Designing a nanobody against a DUF1844 domain-containing protein

The target is a DUF1844 domain-containing protein: MAEETLSNEQQTELLFMQLVMMFQGMAMQQLGKVMNPMTQKVERDLGQAKNFIDLLSMLEAKTKGNLTDNEEKLLQQSLFDLRMNYVDEMKKADSPEESSESAENAEPKAPADTEETTESETTEGEDSAS

The starting nanobody, numbered sequentially rather than by an antibody scheme: QVQLVESGGGLVQAGGSLRLSCAASGSIKRVYIMGWYRQAPGKQREVVATSNSRGLTKYADSVKGRFTISRDNDKNTVDLQMNNLKPEDTADYYCRALIESRFGEWGSYWGQGTQVTVSS

All structures and outcomes here are computed predictions, and none has been checked by experiment.

Round 1 changes the binder's I to K at position 33 and S to D at position 108, a pair predicted to be very harmful. Originally, I33 rests against target F80 and M84, and S108 against target V87. The variant cannot be placed reliably. Charges probably suit these greasy surfaces poorly, though either substitution could be responsible. The starting design remains the parent sequence.

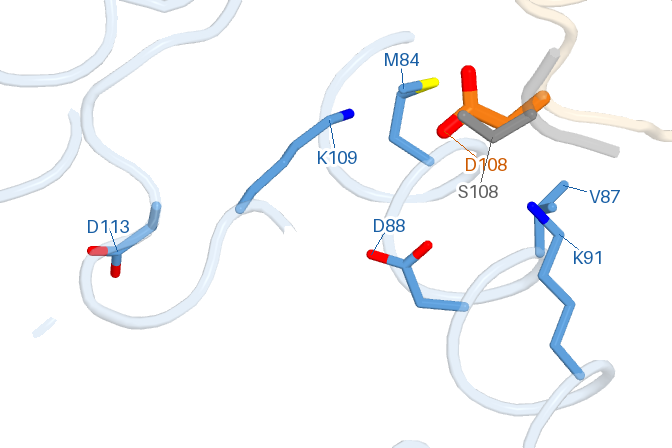
S to D at position 108 near target M84, V87 and D88, with the old side chain gray, the new one orange and target residues blue. Throughout, dashed lines are the polar contacts of just the one model drawn; the text follows the consensus of the predictions, so the two can differ.

Round 2 tries L to H at position 56 and W to A at position 106, and the predicted harm is severe. In the parent, L56 lies against target Q77 and F80, while W106 spans target K50, I53, R83 and Y86. No dependable binding arrangement emerges, perhaps because both substitutions remove hydrophobic surface. Neither is kept.

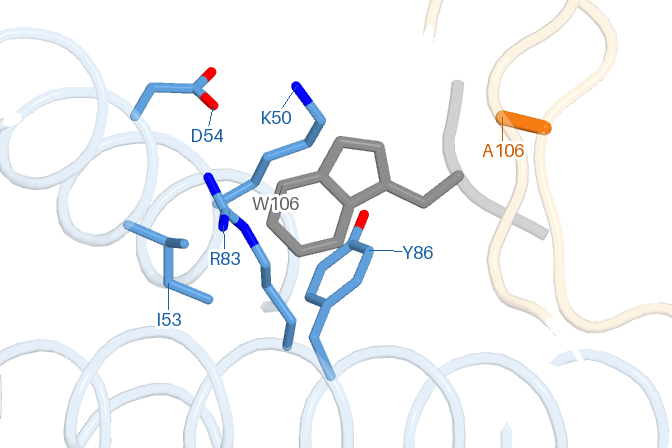
W to A at position 106, overlaid on the earlier pose, with target K50, I53, R83 and Y86.

In round 3, Y to F at position 32 and K to R at position 58 are together predicted to be helpful, giving a new parent sequence. Position 32 loses a hydroxyl but still meets target R83. Position 58 still lies against target F80 and forms a salt bridge with D81. The binder moves, bringing its R30 near the like-charged target R83. These contacts do not explain the gain.

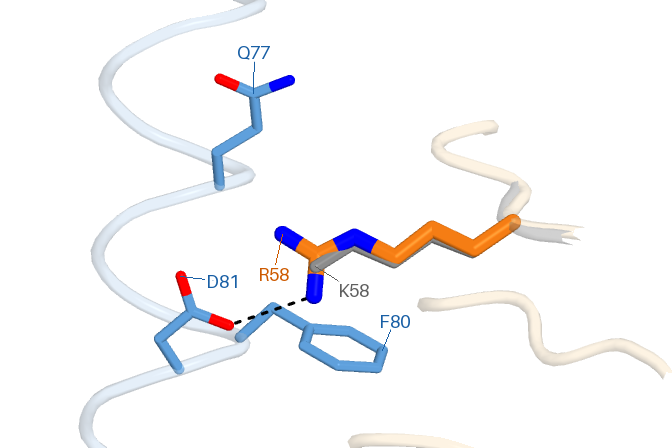
K to R at position 58 beside target Q77, F80 and D81, with the old binder overlaid on the new pose.

Round 4 substitutes L to I at position 98 in CDR3, which is predicted to be helpful and is carried forward. Leucine contacts target R83, M84 and V87; after the binder resettles, isoleucine contacts only M84 and V87. Branching closer to the backbone may fit this hydrophobic pair better.

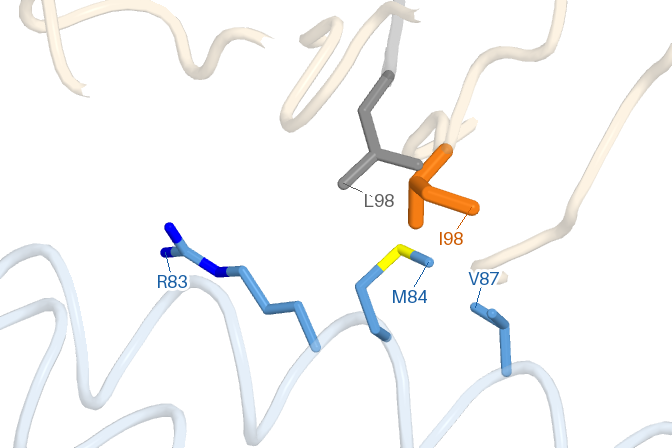
L to I at position 98, with target R83, M84 and V87.

Round 5, S to I at position 108, is predicted to be harmful, so serine stays. Both side chains touch target V87. Isoleucine seems a natural partner for valine, but it gains no new partner and the binder shifts, suggesting that the extra bulk fits poorly.

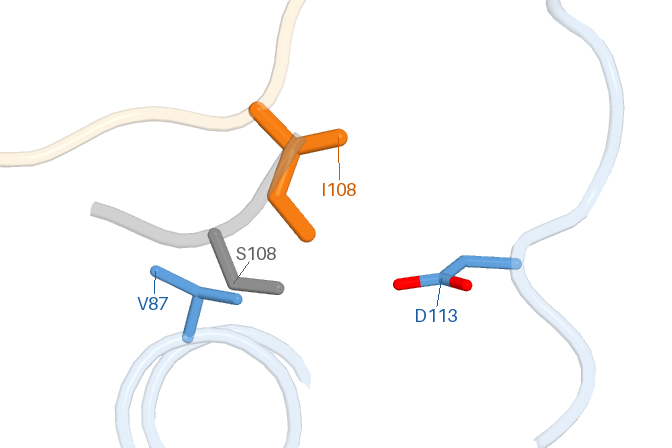
S to I at position 108, with target V87 and D113.

Round 6 combines W to I at position 106 with G to L at position 107. The pair is predicted to be helpful and enters the parent sequence. I106 keeps tryptophan's contacts with target K50, R83 and Y86 but gives up I53, while position 107 only grazes target V87 before and after. The backbone of binder G104 gains a hydrogen bond to target K50. A smaller residue at 106, or a less flexible one at 107, may let the loop settle where that bond can form.

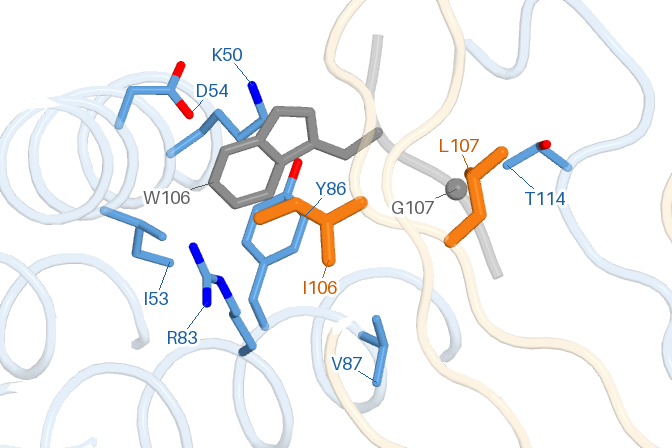
W to I at position 106 and G to L at position 107, with target K50, R83, Y86 and V87.

Round 7 brings N to L at position 52 and I to Y at position 106, predicted to be very harmful together and discarded. Y106 adds contact with target I53 and a hydrogen bond to D54. Meanwhile, position 52 trades its hydrogen bond to target Q76 for contact with F80, and binder L56 moves off target Q77 and F80 onto Q76. Disruption of CDR2 may outweigh anything tyrosine adds, although the two effects are not separated.

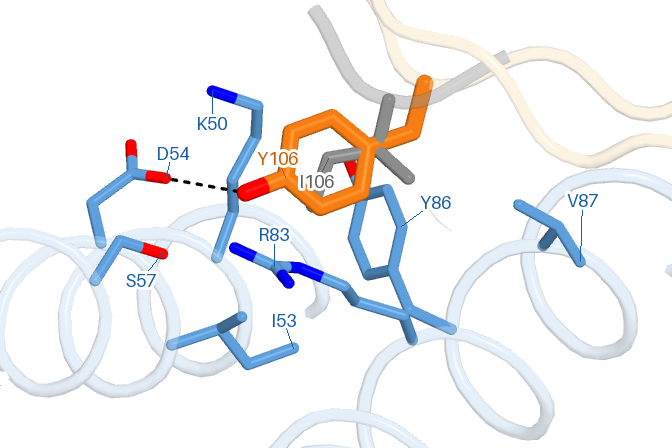
I to Y at position 106, with target K50, I53, D54, R83 and Y86.

In round 8, I to W at position 106 and L to T at position 107 are predicted to be harmful, and the parent stands. Tryptophan regains target I53, and threonine brushes target V87 as leucine does. However, binder G104 loses its hydrogen bond to target K50, hinting that loop placement matters more here than a larger side chain.

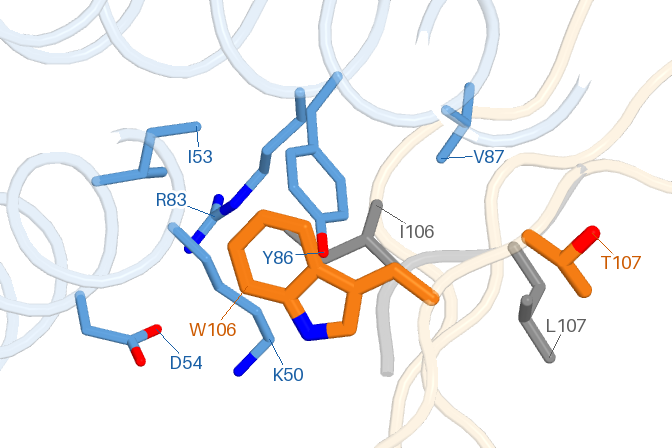
I to W at position 106 and L to T at position 107 near target K50, I53 and V87, with the old binder overlaid on the new pose.

Round 9 makes R to K at position 96 and Y to F at position 109. They are predicted to be harmless but bring no gain, so neither is adopted. Lysine preserves the salt bridge to target D88, and neither ring at 109 has a lasting target contact. Either positive residue appears adequate at 96.

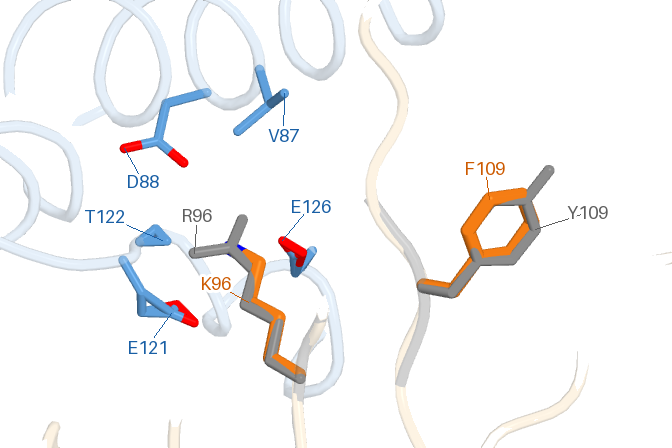
R to K at position 96 and Y to F at position 109 with target V87 and D88, the old binder overlaid on the new pose.

Round 10, S to D at position 51, is predicted to be neutral and leaves the parent unchanged. Serine only skims target F80, and aspartate makes no persistent target contact. The charge is probably tolerated because this position contributes little to the interface.

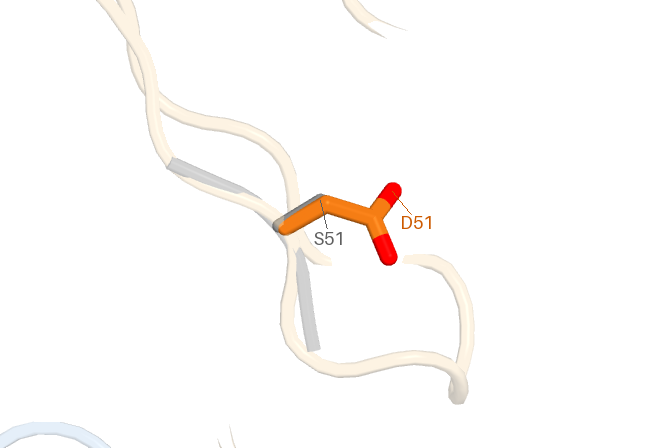
S to D at position 51, with the old binder overlaid on the new pose and no target residue close enough to draw.

Round 11 pairs I to E at position 33 with R to Q at position 54, and the combination is predicted to be harmful. E33 still touches target F80 but loses M84. Q54 stays against target Q76 but lacks arginine's salt bridges to E60 and E72. Lost hydrophobic contact, lost charge pairing or both could account for the decline, and the pair is dropped.

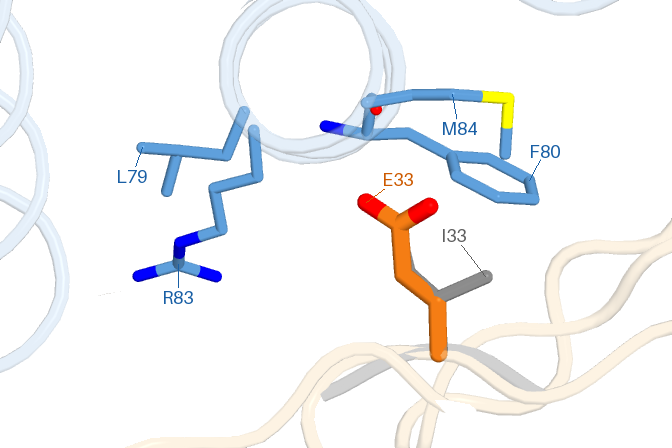
I to E at position 33 near target F80 and M84, with the old binder overlaid on the new pose.

For round 12, R to N at position 30 and F to E at position 32 are predicted to be harmful and are not retained. The electrostatics look better: N30 removes a positive charge near target R83, and E32 forms a salt bridge with that arginine. One possible explanation is that the bridge does not repay the loss of an aromatic ring, since charged groups must shed water to pair.

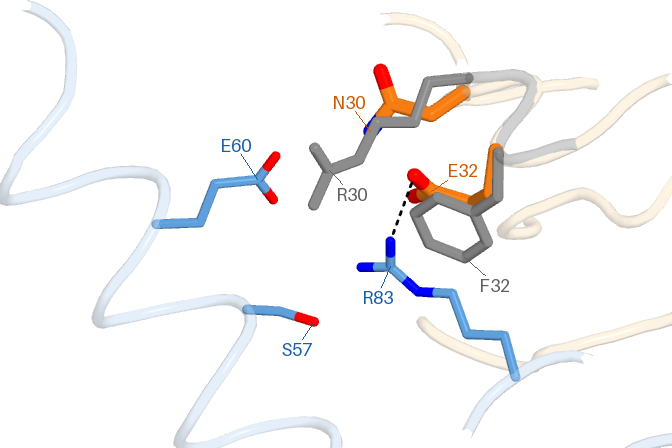
F to E at position 32 and R to N at position 30, with target S57, E60 and R83.

Round 13 changes F to I at position 32 alone. This is predicted to be very harmful, so phenylalanine stays. Both residues touch target R83, and that contact alone cannot explain the difference. A flat ring may lie against arginine in a way that a branched side chain cannot.

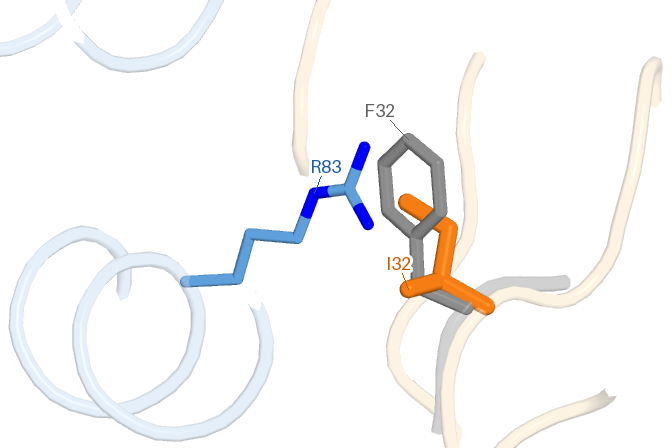
F to I at position 32, with target R83.

Round 14 reverts R to K at position 58, which is predicted to be harmless; with nothing gained, the parent keeps arginine. Both residues lie along target F80 and pair with D81. Their equivalence suggests that F32 supplies the benefit in round 3, although the surrounding sequence now differs.

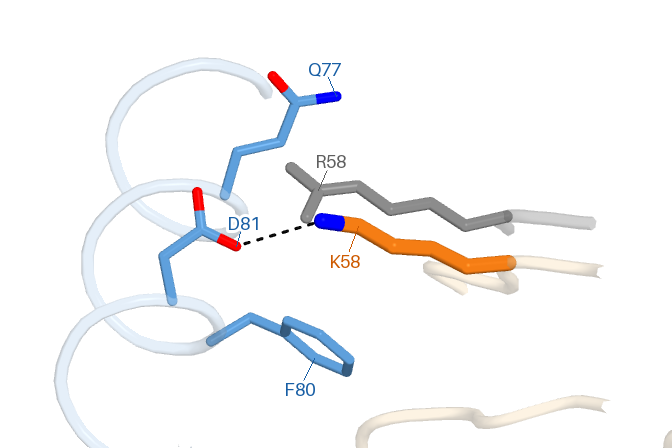
R to K at position 58, with target Q77, F80 and D81.

In round 15, R to A at position 58 is predicted to be very harmful and is rejected. Alanine loses both target F80 and the bridge to D81, leaving a glancing contact with target L14. As the binder moves, its R54 also loses the bridge to target E60. A long, positive side chain at 58 seems to anchor CDR2.

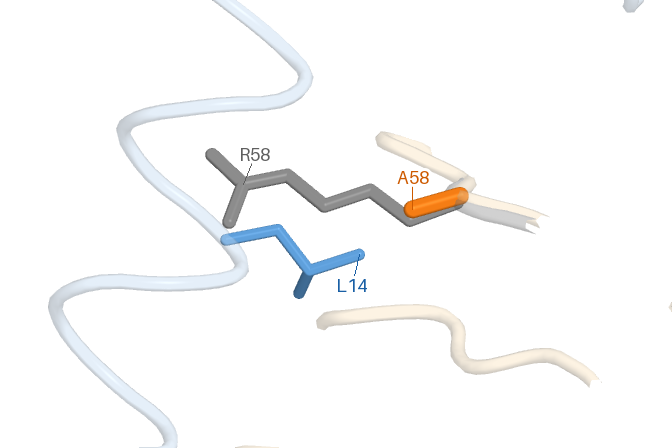
R to A at position 58 near target L14, with the old binder overlaid on the new pose.

Round 16 tries L to E at position 107, with essentially no predicted effect, and leucine is retained. Both only brush target V87. This tolerance points toward position 106 as the cause of the decline in round 8, without proving it.

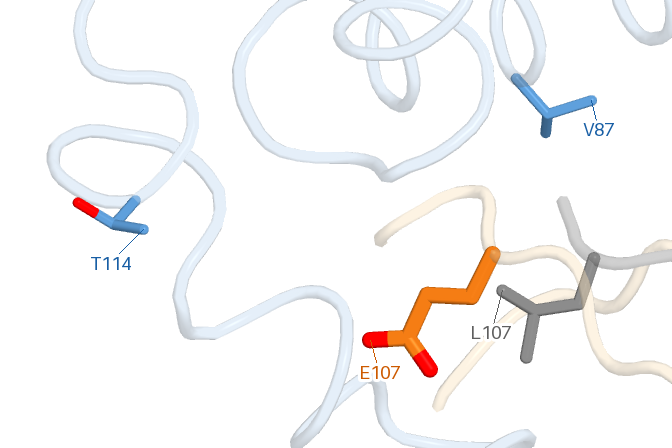
L to E at position 107, with target V87 and T114.

The best design carries F32, R58, I98, I106 and L107 from rounds 3, 4 and 6, and is predicted to be far better than the start, with a confidently modelled interface: QVQLVESGGGLVQAGGSLRLSCAASGSIKRVFIMGWYRQAPGKQREVVATSNSRGLTRYADSVKGRFTISRDNDKNTVDLQMNNLKPEDTADYYCRAIIESRFGEILSYWGQGTQVTVSS

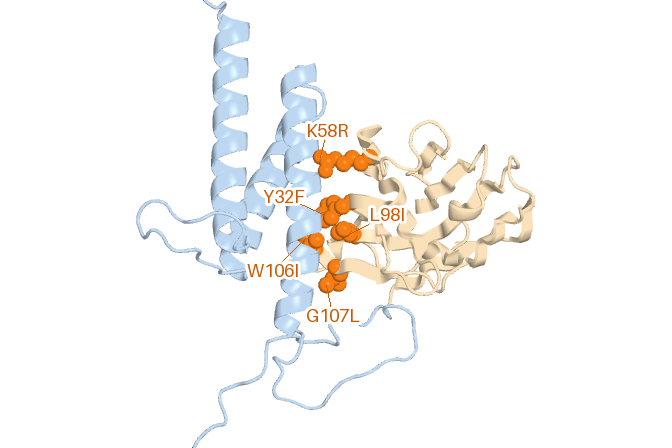
The final complex, with the target pale blue, the binder pale orange and side chains that differ from the start as orange spheres.

The predictions favor a binder that covers the target's helical F80, M84 and V87 surface with well-fitting, mostly hydrophobic side chains: I33, T50, L56 and I98, with a small serine at 108. Beside target R83, they favor phenylalanine at binder position 32. In CDR3, they prefer the loop containing I106, which meets target K50, R83 and Y86 while the binder's G104 backbone bonds to K50.

Around that core, the favored polar contacts are binder R54 with target E60 and E72, binder N52 with target Q76, and arginine or lysine at binder positions 58 and 96 with target D81 and D88, respectively. Binder positions 51, 107 and 109 show some freedom. The predictions argue against shortening 58 to alanine, removing the ring at 32 or putting isoleucine at 108 and, less certainly, against charges at 33 or 108 and bulky rings at 106.